Biochemist: The site offers a binder arginine and lysine charges, glutamine amides and some small residues along its helices. How do you satisfy those polar groups and still pack closely? The target is an XRE-family helix-turn-helix transcriptional regulator from Gammaproteobacteria.

Target sequence: MSFPQRLAALRKERGLTQQQMADTIGVHISQLRRYEGGTTQPTIEVFRRIVLALSVSADMLLFDEGERGPDDRLKLQFEAVSKLDDKEREAVETVIAGVLHMHDAKRWQVATPSKNEPGTN

Starting minibinder: SRARRYLREARRILRKKELTSEDAKRVNGYVINAIDEFKGLSKETEEKLDEMIGEVAIYQSNPKKLKRNARKFRRLLEEAIAQ

Folding the sequences together gives this model.
Amino acid sequence: MSFPQRLAALRKERGLTQQQMADTIGVHISQLRRYEGGTTQPTIEVFRRIVLALSVSADMLLFDEGERGPDDRLKLQFEAVSKLDDKEREAVETVIAGVLHMHDAKRWQVATPSKNEPGTN
Amino acid sequence: SRARRYLREARRILRKKELTSEDAKRVNGYVINAIDEFKGLSKETEEKLDEMIGEVAIYQSNPKKLKRNARKFRRLLEEAIAQ
């Protein structure tokens, strides 16, 4: 699915006319027709405005489902985590944060030397 | 009128024996230009042209489907020209 198709689909999903969408984004309806008609691509500035005005991720407008983001196995695990109670979810989040912290530290040990901080109780 | 001239150019492209992705883009460019300049264009016709623009944009990646639908699109363009 192309960007023109994704933009038009998002507008229709929200029940907006082209004029209403153009007003929301802050462009003339003729420009919106060009974006949805595939004749002109928005500038980065206009694209940012679209994303912000519609409160969507840039990925929703640029990529197919599954093209970016976690693989299917990770998606299922995150869905399962959302069903855990608060204590269980907090424990999982702590483990994830710890693993990600360790990963980031390995990536940065050459470019970002560790800082010594004063001890606190 | 200038608007009707744009619609005729779109119709001419849709008569080609073989259509390309660039042809789809050019057709939509002409139709959009026509809507911009068409004084007194009925709301019903404008909505039909907007629907065509969306379909043609989808067929930009599939010119054979554009060709299969070209007669339907030409009929709509003829209807708009006659207003």

Structural biologist: The binder starts with helices 2 and 3 against the site, its acidic residues facing the target's R33 and R34. All structures and outcomes here are computed, with none measured at the bench. Each mutant is compared with the working design, the best one so far.

Biochemist: What does K25->Y do in the binder's helix 2?

Structural biologist: Predicted affinity falls. K25 packs against the target's T39, whereas the tyrosine mutant has no reliable docking arrangement. A rigid ring may fit there less easily than a flexible lysine.

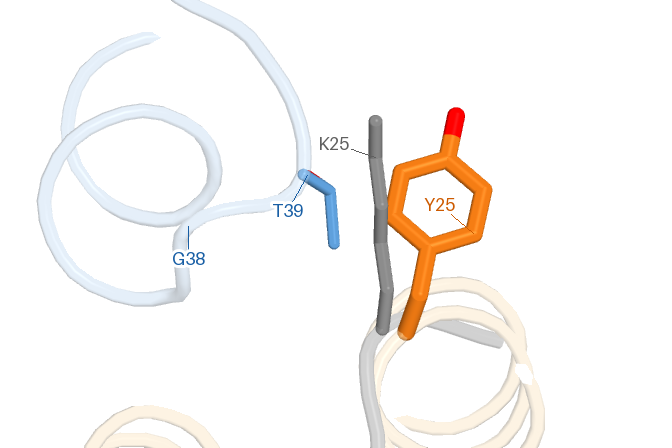
K25->Y near the target's G38 and T39, with the old side chain in gray, the new one in orange and target residues in blue. Each close-up shows one of several predicted models, with close polar atoms joined by dashes; a bond that most other predictions lack is treated as absent in the text.

Biochemist: And N33->W, on the same helix?

Structural biologist: It is predicted to impair binding severely. The asparagine hydrogen-bonds to the target's R34. Tryptophan replaces that small acceptor with a bulky ring, which may explain why the complex becomes uncertain.

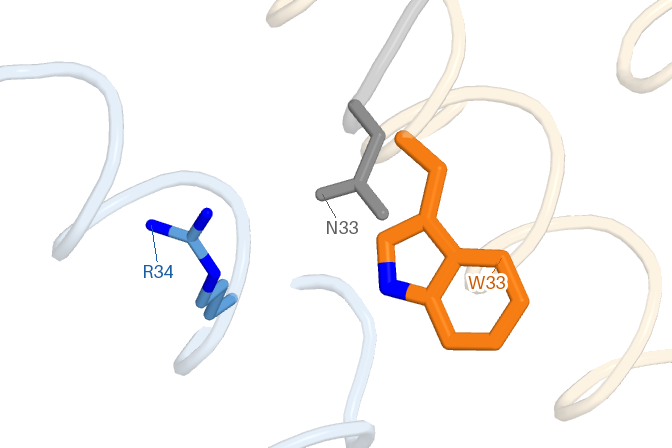
N33->W beside the target's R34.

Biochemist: What about D50->Y in helix 3?

Structural biologist: That is predicted to be strongly deleterious. D50 rests against the target's Q18 and forms a salt bridge with its R33. Neutral tyrosine cannot supply that charge pairing, and no convincing pose emerges.

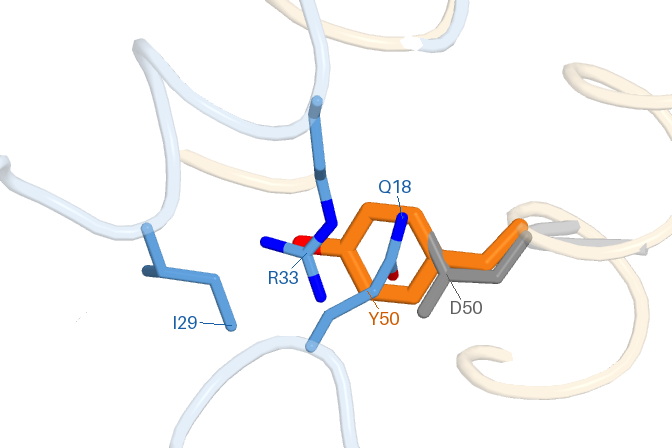
D50->Y, overlaid on the earlier design's pose, with the target's Q18, I29 and R33.

Biochemist: How does G29->I fare in helix 2?

Structural biologist: It is predicted to be roughly neutral. Glycine only grazes the target's T39, while isoleucine packs against it. The added contact brings no clear gain, so the working design keeps glycine.

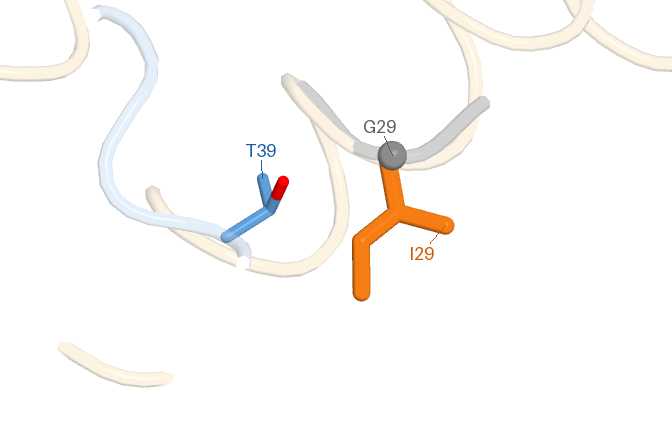
G29->I next to the target's T39.

Biochemist: And A10->I, over in helix 1?

Structural biologist: Predicted affinity falls sharply, and the binder's placement becomes uncertain. A10 has no persistent contact with the target, so the interface doesn't explain this. A larger, branched side chain might disturb the binder's own fold.

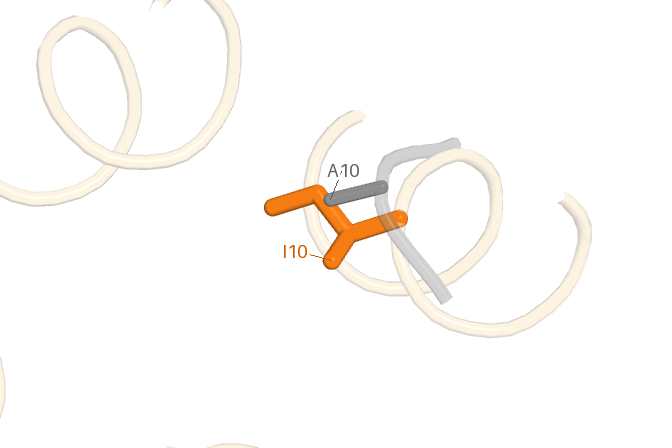
A10->I, with no target residue near enough to be drawn.

Biochemist: What happens with D36->L in helix 2?

Structural biologist: It is expected to reduce affinity greatly. The aspartate hydrogen-bonds to the target's S30 and pairs with its R34. Leucine's hydrocarbon side chain can do neither, and the mutant lacks a dependable pose.

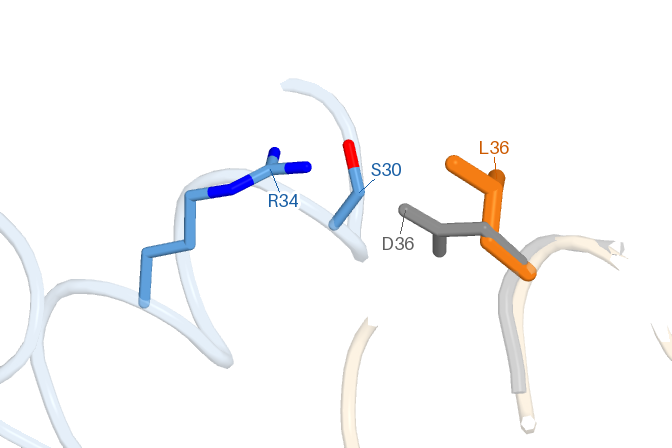
D36->L with the target's S30 and R34.

Biochemist: How about E46->Q in helix 3?

Structural biologist: The mutant is inferior by the score. Glutamate forms a salt bridge with the target's R33, which glutamine merely brushes. The two are nearly the same size, so the charge is probably what matters.

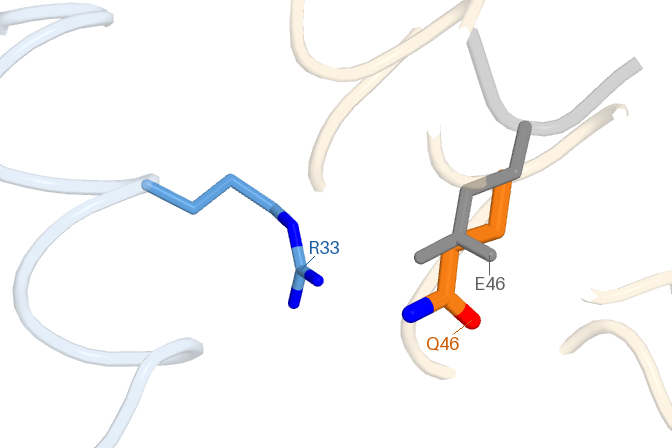
E46->Q beside the target's R33.

Biochemist: Back at position 36, what does D36->W give?

Structural biologist: A large drop in predicted affinity, with no well-defined complex. Like leucine, tryptophan removes the carboxylate that engages the target's S30 and R34, and its larger surface apparently doesn't compensate.

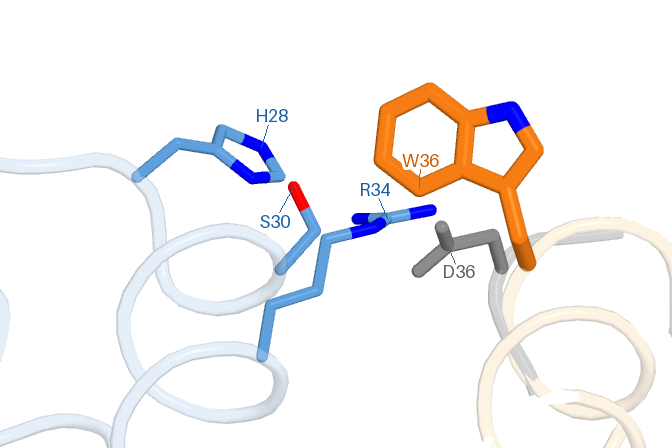
D36->W with the target's H28, S30 and R34.

Biochemist: And I32->V in helix 2?

Structural biologist: Predicted affinity rises substantially, making this the working design. Isoleucine packs against the target's R33 and R34. Valine, one carbon smaller, lies against its R33 and T39, and the binder shifts.

The binder's D50 gains a hydrogen bond involving backbone with the target's Q18, and the binder's I53 now packs against the target's R33. The binder's N28 trades a hydrogen bond to the backbone of the target's G37 for packing. Hydrogen bonds from the binder's N33 and D36 to the target's R34 and S30, respectively, also disappear. I infer that the smaller side chain allows a better overall seating that outweighs those losses.

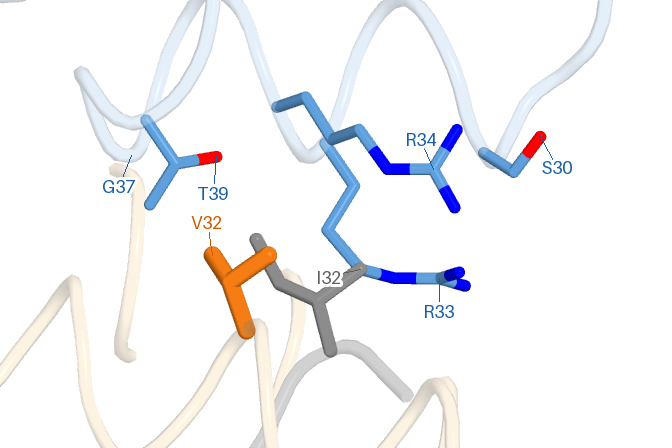
I32->V among the target's S30, R33, R34, G37 and T39.

Biochemist: With V32 in place, what does I35->W do on that helix?

Structural biologist: It is predicted to be highly deleterious. I35 packs against the target's R33, and with tryptophan the binder has no trustworthy placement. The ring may crowd an arginine that the binder's E46 and D50 also engage.

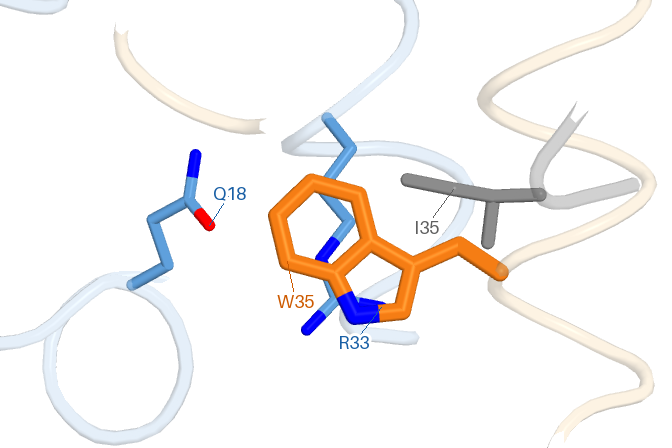
I35->W near the target's Q18 and R33.

Biochemist: What about E51->H in helix 3?

Structural biologist: By the score it is far inferior, and its pose is uncertain. E51 only skims the target's R11 and Q18, so those contacts hardly account for so large an effect.

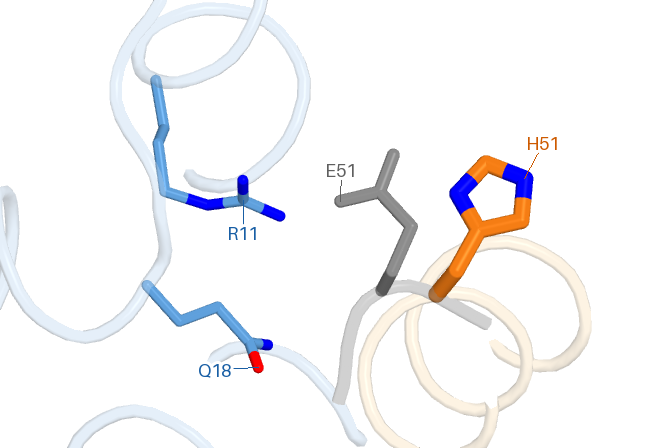
E51->H with the target's R11 and Q18.

Biochemist: And E51->W?

Structural biologist: That is predicted to improve binding, and it joins V32 in the working design. Tryptophan loses the faint contact with the target's R11 and only brushes its Q18, but the binder's E55 gains a salt bridge with the target's K12. The benefit may therefore be indirect. Removing the negative charge seems insufficient, since histidine does that too.

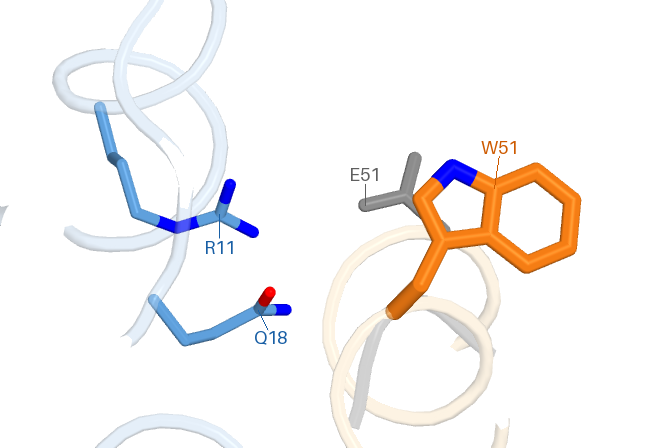
E51->W with the target's R11 and Q18.

Biochemist: On that background, how does D36->Y fare?

Structural biologist: It is expected to reduce affinity considerably. Aspartate still forms its salt bridge with the target's R34, while tyrosine makes only glancing contact. Taken with leucine and tryptophan, this suggests a need for a compact, negatively charged side chain.

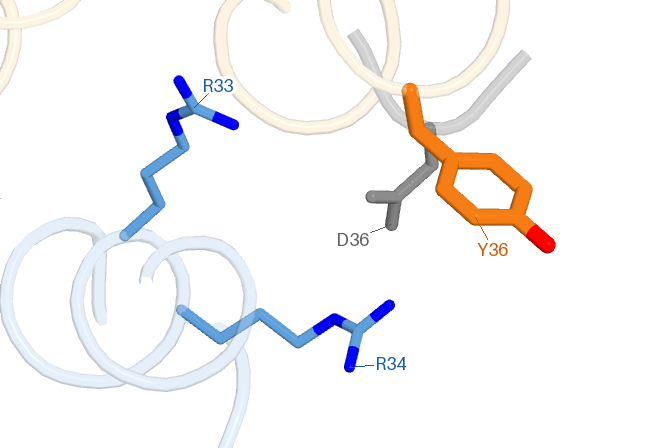
D36->Y beside the target's R33 and R34.

Biochemist: What does E55->D do in helix 3?

Structural biologist: Predicted affinity falls steeply. Both residues form a salt bridge with the target's K12, so the contacts don't explain it. Aspartate's shorter reach or lower helix propensity could be responsible.

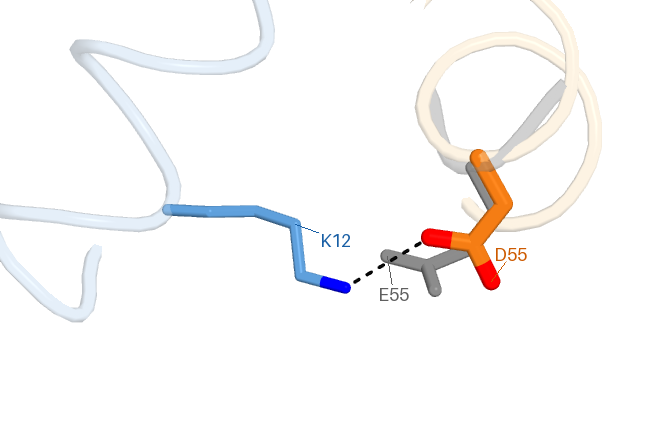
E55->D facing the target's K12.

Biochemist: And A57->G, further along that helix?

Structural biologist: It is predicted to impair binding heavily, leaving no reliable pose. Alanine lightly touches the target's P4, Q5, A8 and E36. Glycine removes that methyl group and may also loosen the helix.

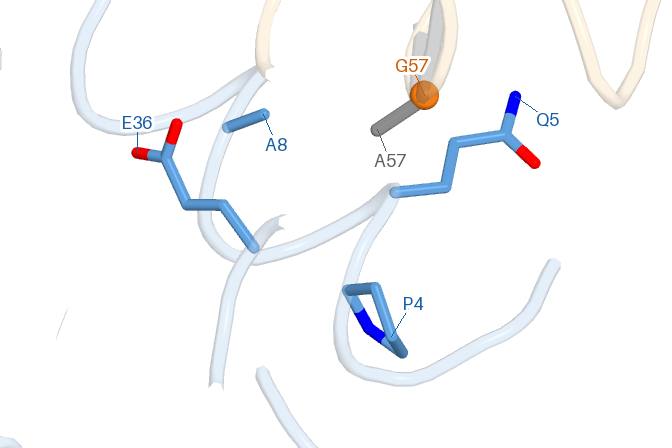
A57->G, overlaid on the earlier design's pose, with the target's P4, Q5, A8 and E36.

Biochemist: How about D50->E?

Structural biologist: This mutant is much inferior by the score, with an uncertain complex. D50 packs and hydrogen-bonds with the target's Q18 while pairing with its R33. Glutamate keeps the charge but adds a methylene. Considering tyrosine as well, the position seems to need aspartate's short reach.

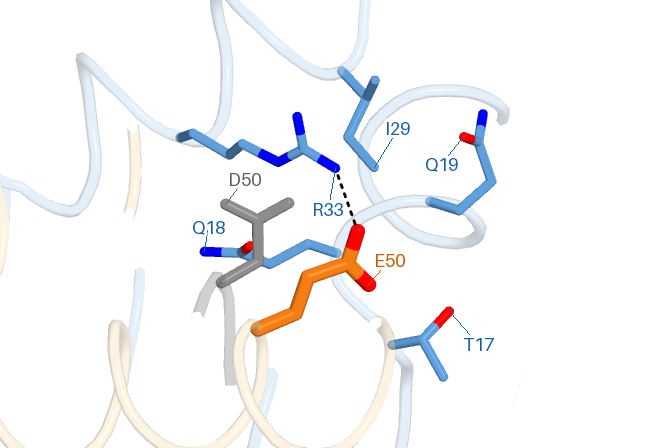
D50->E among the target's T17, Q18, Q19, I29 and R33.

Biochemist: What does W51->N give?

Structural biologist: A large fall in predicted affinity, and no convincing pose. W51 scarcely meets the target's Q18, so direct contact explains little. Asparagine and histidine both fare poorly here, hinting that tryptophan's bulk or hydrophobicity helps indirectly.

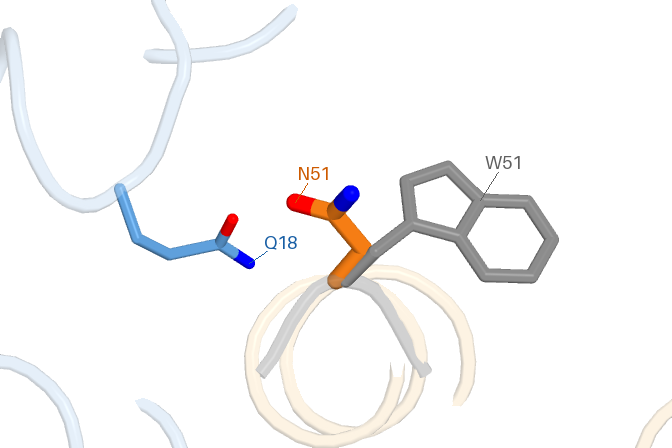
W51->N, overlaid on the earlier design's pose, near the target's Q18.

Biochemist: Which design comes out best overall?

Structural biologist: The one carrying I32->V + E51->W. It is far superior to the start by the score, and its interface is predicted with confidence.

Final sequence: SRARRYLREARRILRKKELTSEDAKRVNGYVVNAIDEFKGLSKETEEKLDWMIGEVAIYQSNPKKLKRNARKFRRLLEEAIAQ

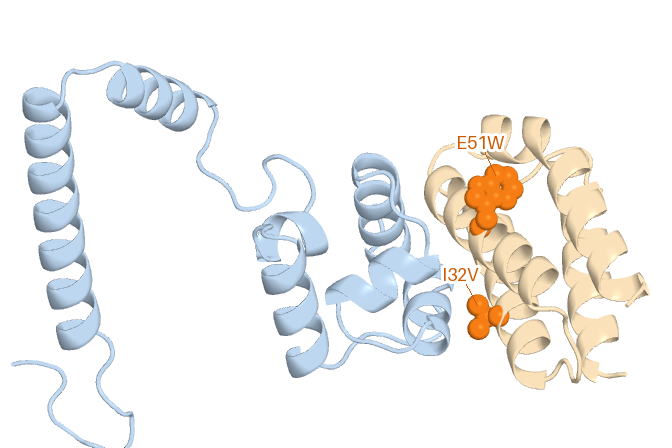
The whole final complex, with the target in pale blue, the binder in pale orange and the side chains changed by I32->V + E51->W as orange spheres.

Biochemist: So what does this target want from a binder?

Structural biologist: The predictions favor acids of the right length facing its basic residues. The binder's D36 pairs with the target's R34, its E46 and D50 with the target's R33, and its E55 with the target's K12. Around them, the preference is for compact packing, with the binder's V32 against the target's T39 and its I35 and I53 against the target's R33. Alanine is favored over glycine at binder position 57, and tryptophan at 51 despite little direct contact.

The binder's I58, Q60 and S61 add contacts near the target's N-terminus, including hydrogen bonds with its Q5 and S2, though no substitution tests them. The predictions argue against neutralizing the salt-bridging acids, swapping aspartate and glutamate at binder positions 50 and 55, enlarging the binder's A10, or putting large aromatic rings at its positions 25, 33, 35, 36 and 50.